A tyrosine flanked by glycines lies on a helix at the centre of this site on the Rap1a immunity protein domain-containing protein from Comamonas. A 70-residue minibinder meets the site mainly through its third helix.

Target sequence: MIRHLISALCLVAAANANAYSGNDLLNDLTSTKRNGLTPGNALHDGVGMGYIMGASDMLIQSEAVCYPKNIKNGQISTAVQKYLEGNPEKRDAQAALLVYIALTVNFPCKK

Starting binder sequence: MTEMERIRKRVMAMTSEELAAAAQRVMDQIDDVLENGSGAAGFASALRLVGILAMINMIQLFHEMEAARQ

Co-folded model of the target and the binder:
């Protein structure tokens, strides 16, 4: 019994410990606003945007989000940034989870 | 088909173990580009790699959610 619980906790912890967090994503998305416009800071802004766009593409392919026809990338990234800014206590979670929540809540598929 | 479409299909077909290995390789490639790349080509490479990483992370998440359902 105890061995199974310890093994399960280790697997979950390893799966959750690896990654680009909501804090990392928000820091990248806001790098030039916080630190000034330099090539390095602009690269960080681009990293945050690129992450959101790659995640969004997978959500579209999985039919987890439904965007209106004229959606712009800035509207998608703003939905994510607003969610992160409004939920500081959740930012330690994986960025993929937080992007998933932000976009599926803001752009649900109709039923 | 485009290279990105091929990558997306490959990622969607990977096991959790394959995804973990792929994520690590992509993160290593991003680090390399950020340390050694310069100019517009380096910037474009980093953005492409980050997009691929995000695709991998999303499918890892879906696997975690499915495991949690049981």
């Amino acid at each position: 019994m105890i061995r199974h619980l310890i093994s399960a906790l280790c697997l979950v912890a390893a799966a959750n410990a690896n990654a680009y967090s909501g804090n990392d994503l928000l820091n990248d998305l806001t790098s030039t606003k916080r630190n000034g416009l330099t090539p390095g800071n602009a690269l960080h802004d681009g990293v945050g945007m690129g992450y959101i766009m790659g995640a969004s593409d997978m959500l579209i392919q999985s039919e987890a989000v439904c965007y209106p026809k004229n959606i712009k990338n800035g509207q998608i990234s703003t939905a994510v940034q607003k969610y992160l800014e409004g939920n500081p206590e959740k930012r330690d979670a994986q960025a993929a989870l937080l992007v998933y929540i932000a976009l599926t809540v803001n752009f649900p598929c109709k039923k | 088909m485009t290279e990105m479409e091929r990558i997306r299909k490959r990622v969607m077909a990977m096991t959790s173990e394959e995804l973990a290995a792929a994520a690590q390789r992509v993160m290593d490639q991003i680090d390399d580009v950020l340390e050694n790349g310069s100019g517009a080509a380096g910037f474009a490479s980093a953005l492409r790699l980050v997009g691929i990483l995000a695709m991998i992370n999303m499918i890892q998440l879906f696997h975690e959610m499915e495991a949690a359902r049981q």

All structures and outcomes here are computed predictions that have not been verified by measurement. Each trial is compared with the parent, meaning the best design so far.

## Trial 1: A54R

Binder A54 rests against the central tyrosine, target Y51, and nearby G54 and A55. What does A54R do? The variant is predicted to bind far worse and has no reliable pose. A long, charged side chain probably cannot fit so close to the target helix.

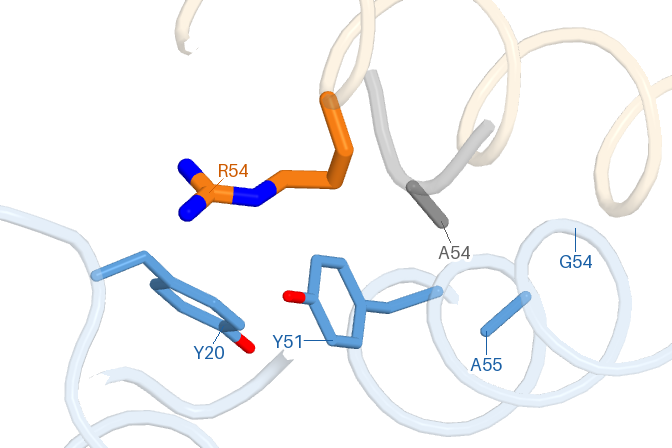
A54R near target Y51, G54 and A55, with the old side chain gray, the new one orange and target residues blue. In every panel, a dashed line is a polar contact in that particular model; the description keeps to bonds found in a majority of the models.

## Trial 2: M58R

Binder M58 lies among target A55, M58, L59, A96 and Y100. How does M58R fare? The predicted effect is strongly negative, and the binder's placement becomes uncertain. The likely cost is burying a charge in a largely nonpolar patch.

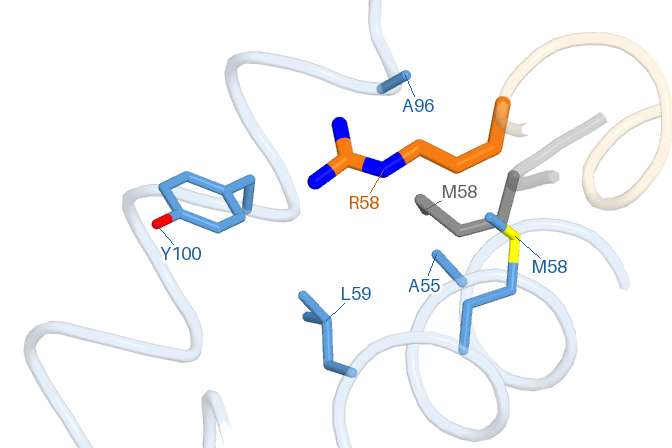
Binder M58R among target A55, M58, L59, A96 and Y100.

## Trial 3: I59V

Binder I59 touches target M58. Does I59V matter? Predicted binding is about the same, so the parent stays. Valine still reaches that methionine, suggesting that the extra carbon adds little.

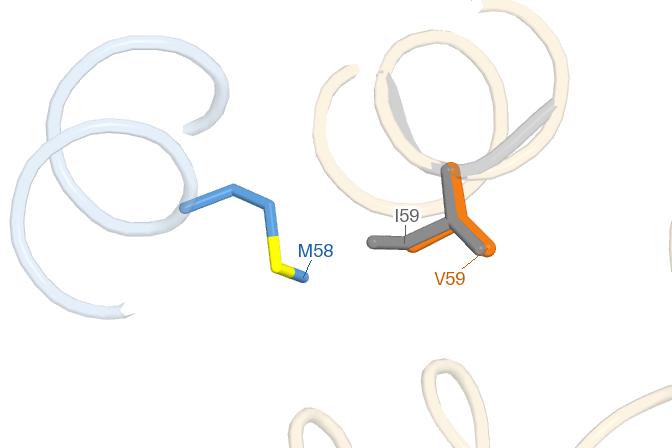
I59V beside target M58.

## Trial 4: A54L and M65A

Binder A54 contacts target Y51, G54 and A55, while binder M65 meets target Y100. What follows from A54L with M65A? The modelled interaction gets much weaker, leaving no dependable pose. Crowding at position 54 would fit trial 1, although shortening M65 may also contribute.

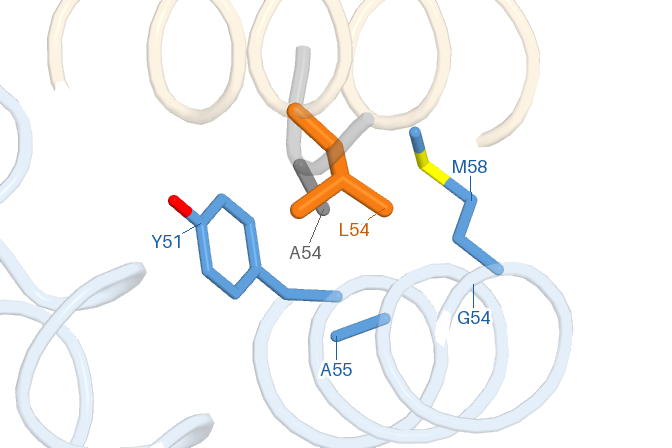
A54L near target Y51, G54, A55 and M58.

## Trial 5: G51R and A54G

Binder G51 only grazes target G50 and G54, and binder A54 sits against target Y51, G54 and A55. What do G51R and A54G do together? The variant is predicted to bind far better and becomes the parent.

Binder R51 lies against target M53 and forms a salt bridge with D57, while the new glycine skims its neighbours. Binder L53 now reaches target Y51, although binder R8 loses its bridge to D57 and binder M12 leaves target M58. Removing the methyl group may let the helices fit more closely, but this trial cannot separate the two changes.

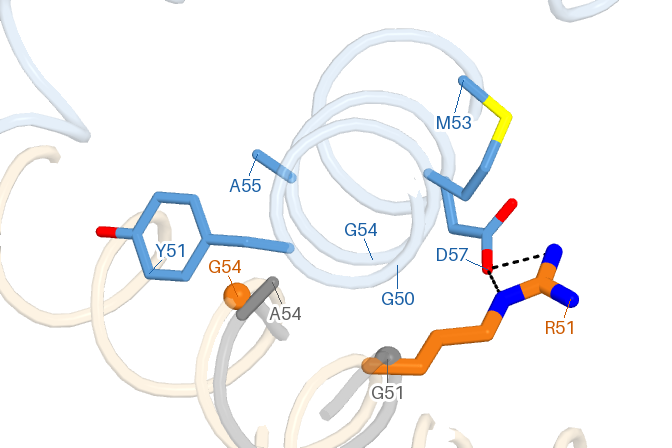
A54G and G51R with target G50, Y51, M53, G54, A55 and D57.

## Trial 6: R51K and E64R

Binder R51 contacts target M53 and D57, and binder E64 hydrogen-bonds to target Q94. How does R51K with E64R compare? The predicted effect is neutral, and neither change is kept. Lysine still touches M53, binder R8 takes over the D57 bridge, and R64 bonds to Q94. Because glutamine both donates and accepts hydrogen bonds, it can plausibly partner either charge.

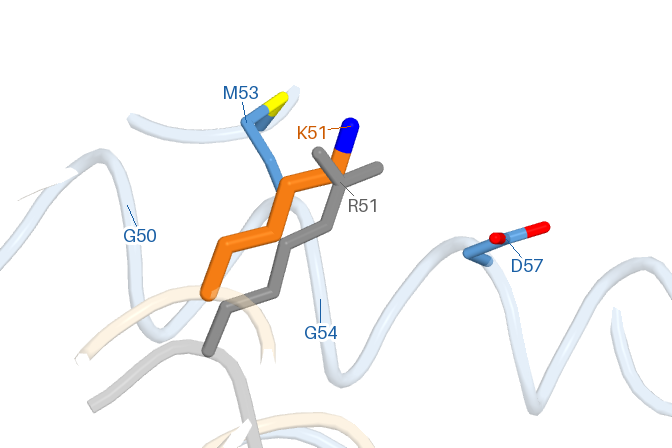
R51K near target M53 and D57.

## Trial 7: Q24A and F43L

Binder Q24 brushes target N18, and binder F43 rests on target P39 and L43. What comes of Q24A with F43L? The modelled interaction holds steady, and the parent stays. Alanine makes no lasting contact, and the new leucine touches only target L43, so the lost contacts seem minor.

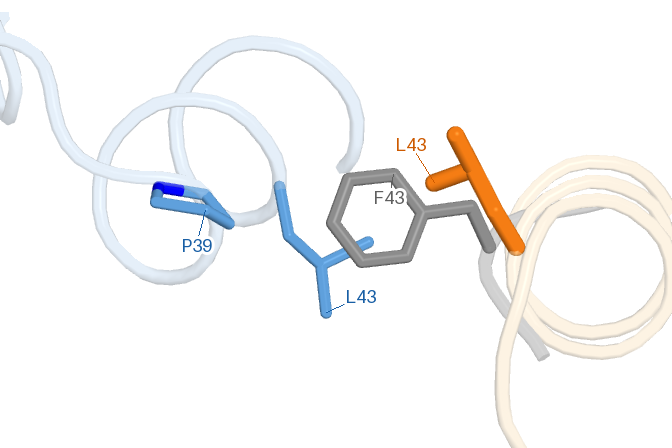
F43L beside target P39 and L43.

## Trial 8: R51T

Binder R51 lies along target M53 and pairs with D57. What is the effect of R51T? Predicted binding hardly moves, and the parent keeps arginine. Threonine hydrogen-bonds to the backbone of target G50, while binder R8 again bridges to D57. Arginine thus appears replaceable, which points to A54G as the likelier source of the gain in trial 5.

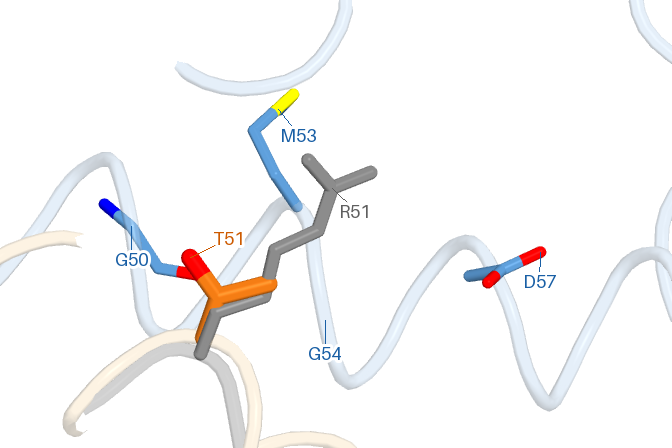
R51T near target G50, M53, G54 and D57.

## Trial 9: R8F

On the first helix, binder R8 touches target M58 and hydrogen-bonds to Q61. What does R8F do? It is predicted to impair binding and is dropped. Phenylalanine touches both residues but cannot make the hydrogen bond. Despite some new contacts elsewhere, binder M55 loses target D57 and M58, so the rigid ring may also disturb nearby packing.

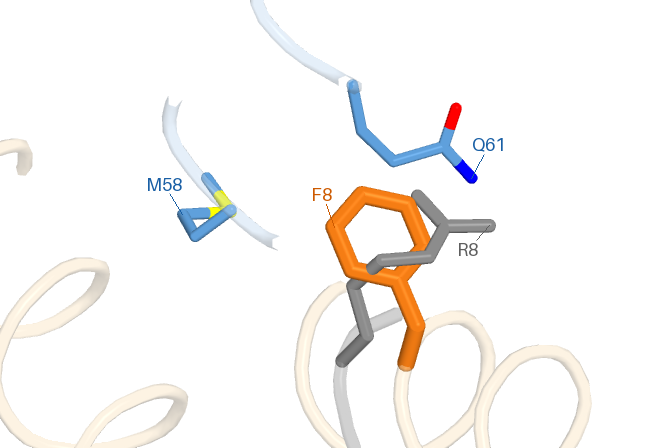
R8F beside target M58 and Q61.

## Trial 10: R8S

How does R8S fare at the same contact with target M58 and Q61? Predicted binding is level with the parent, which stays. The pose shifts, yet serine touches M58 and hydrogen-bonds to Q61. A polar group may matter more here than length or charge.

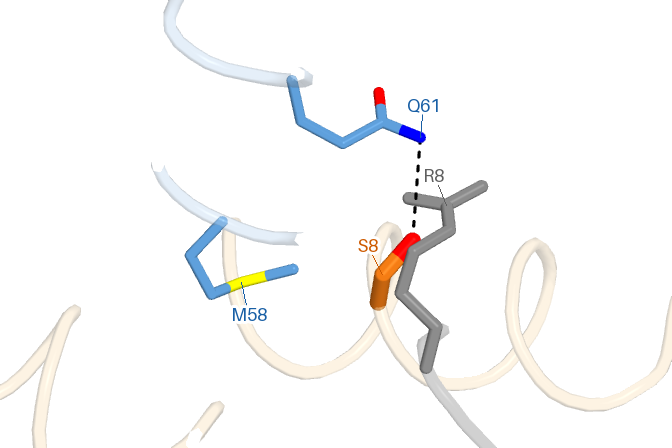
R8S beside target M58 and Q61.

## Trial 11: R51M and M58I

Binder R51 meets target M53 and D57, and binder M58 spans target A55, M58, L59, A96 and Y100. What about R51M with M58I? The predicted effect is neutral, so neither carries forward. The new methionine touches target G50, and binder R8 picks up D57. Isoleucine retains target A55, M58 and L59, suggesting that this patch accepts a shorter side chain if it is nonpolar.

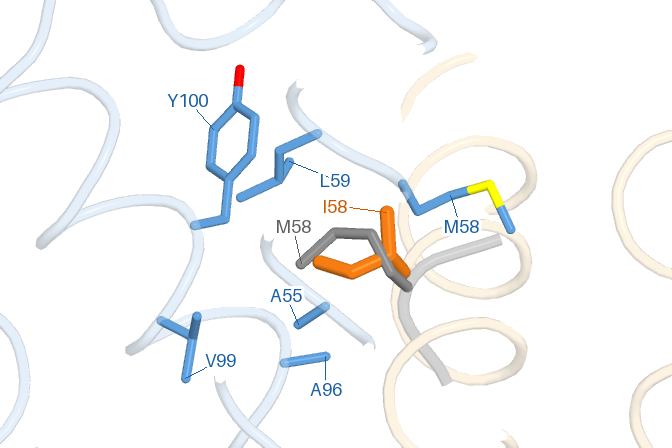
Binder M58I among target A55, M58, L59, A96, V99 and Y100.

## Trial 12: E17D

Binder E17, on the second helix, has no persistent target contact. Does E17D alter anything? The modelled interaction is essentially unchanged, and the parent stays. Aspartate keeps the charge and likewise finds no steady partner on the target.

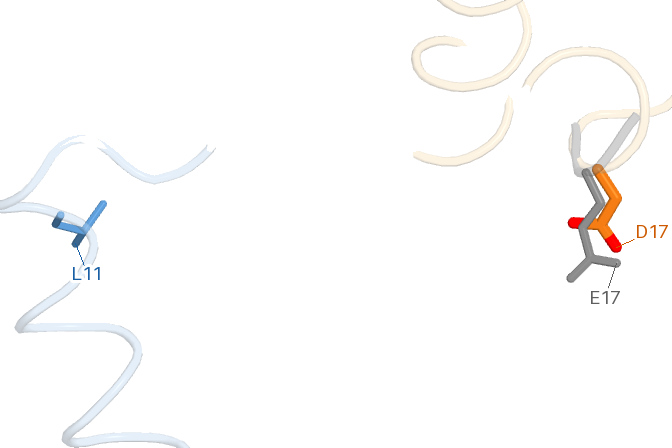
E17D shown with target L11.

## Trial 13: G54N and F62H

Binder G54 skims target Y51, G54 and A55, while binder F62 contacts target L59, S62 and Y100. What happens with G54N and F62H? The pair is predicted to impair binding severely, and no trustworthy pose emerges. Asparagine probably crowds the target helix, though histidine could share the blame.

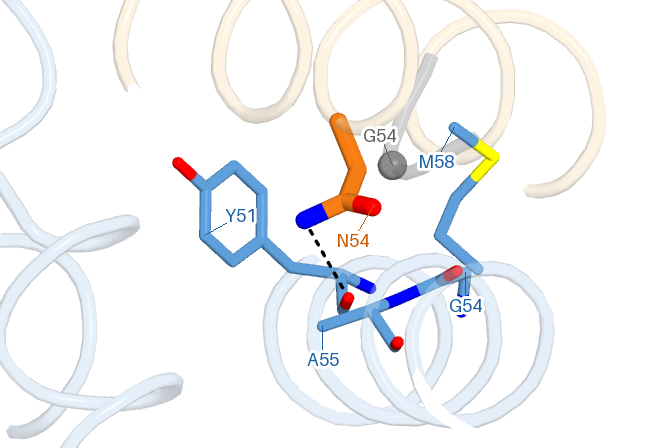
Binder G54N near target Y51, G54, A55 and M58.

## Trial 14: V50G

Binder V50 sits against target V47, G50 and Y51. How does V50G compare? The predicted effect is positive, and this variant becomes the parent. The new glycine forms a backbone-to-backbone hydrogen bond with target Y51. Binder I30 gains target V47, binder L34 gains target H44, and binder F43 trades target L43 for G46. Losing the branched side chain probably lets the backbones approach each other.

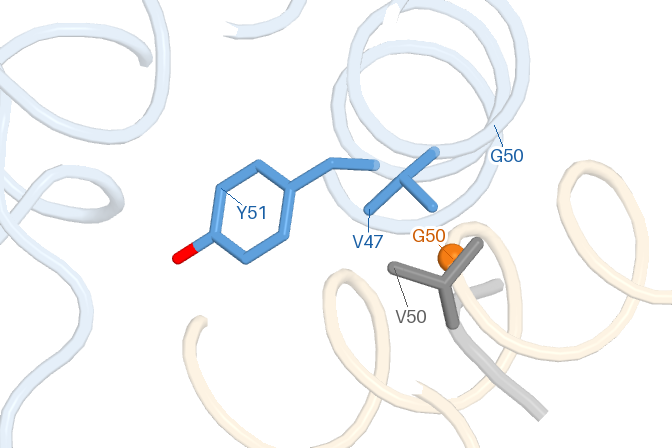
V50G near target V47, G50 and Y51.

## Trial 15: L34H and N57W

Binder L34 touches target L43 and H44, and binder N57 hydrogen-bonds to target Y51. What do L34H and N57W bring? Predicted binding is much the same, and neither is kept. Histidine adds a hydrogen bond to H44, while tryptophan lies against target A19 and Y51 without the old bond. Gains and losses may cancel.

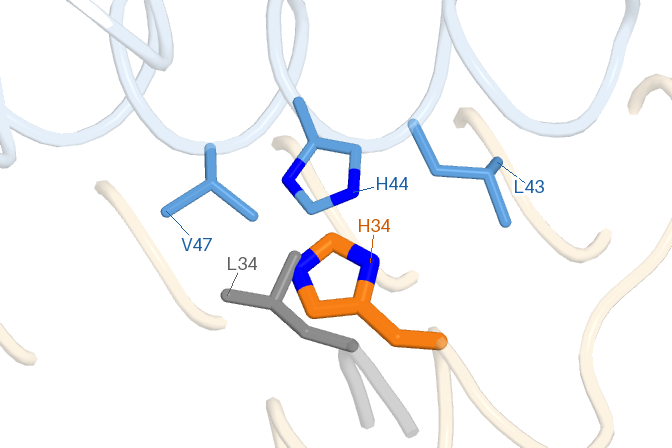
L34H near target L43, H44 and V47.

## Trial 16: F62R

Binder F62 now contacts target M58, L59, S62 and Y100. What does F62R do? The modelled interaction is about as strong, and the parent stays. Arginine hydrogen-bonds to target Q61 and the backbone of target M58, while binder R8 loses its bond to Q61 and binder M65 leaves Y100. The new polar contacts apparently offset the lost packing.

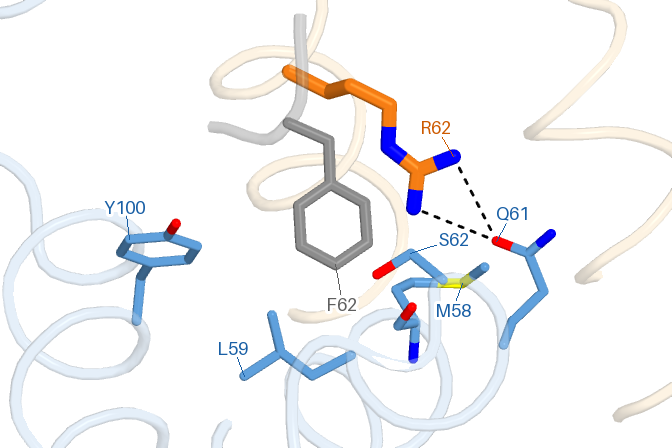
F62R among target M58, L59, Q61, S62 and Y100.

## Trial 17: V33W and G54K

Binder V33 grazes target L43, and binder G54 lightly touches target Y51, G54 and A55. How does V33W with G54K fare? The variant is predicted to bind far worse and cannot be placed reliably. Tryptophan's role is unresolved, but a clash from lysine would fit every other enlargement of position 54.

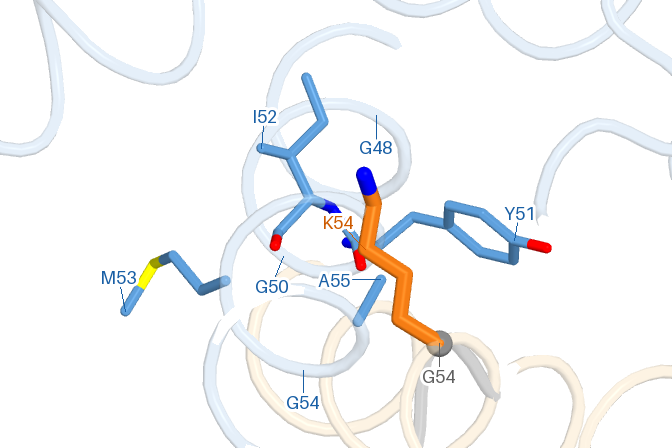
Binder G54K laid onto the parent's pose, near target G50, Y51, M53, G54 and A55.

## What the target wants

The best design comes from trial 14. It carries V50G, G51R and A54G and is predicted to bind far better than the start, with a confidently modelled interface.

Final binder sequence: MTEMERIRKRVMAMTSEELAAAAQRVMDQIDDVLENGSGAAGFASALRLGRILGMINMIQLFHEMEAARQ

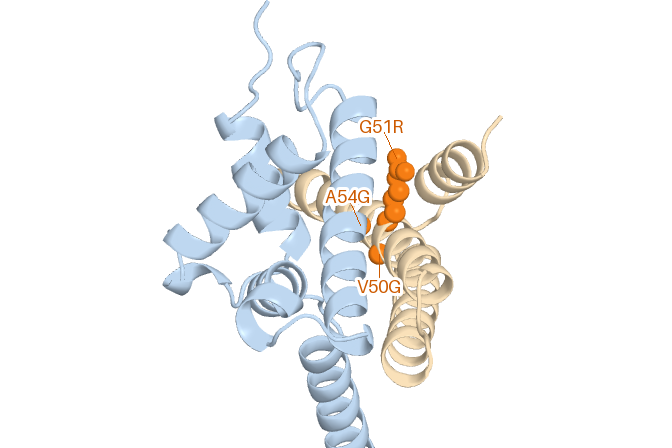
The whole final complex, with the target pale blue, the binder pale orange and side chains that differ from the start as orange spheres.

The predictions favor a binder helix lying close against the target's glycine-rich surface around Y51, with glycine at binder positions 50 and 54. They also favor a nonpolar side chain, such as methionine or isoleucine, at binder position 58, facing target A55, M58 and L59. Position 8 appears to suit a polar residue that can hydrogen-bond to target Q61.

Position 51 is more permissive, perhaps because binder R8 can supply the salt bridge to target D57, and position 62 accepts either aromatic packing or arginine's hydrogen bonds. Binder L47, L53, M55 and L61 add nonpolar contacts, though no trial varies them. The predictions argue against phenylalanine at position 8 and, most strongly, against a buried charge at 58 or anything larger than alanine at 54.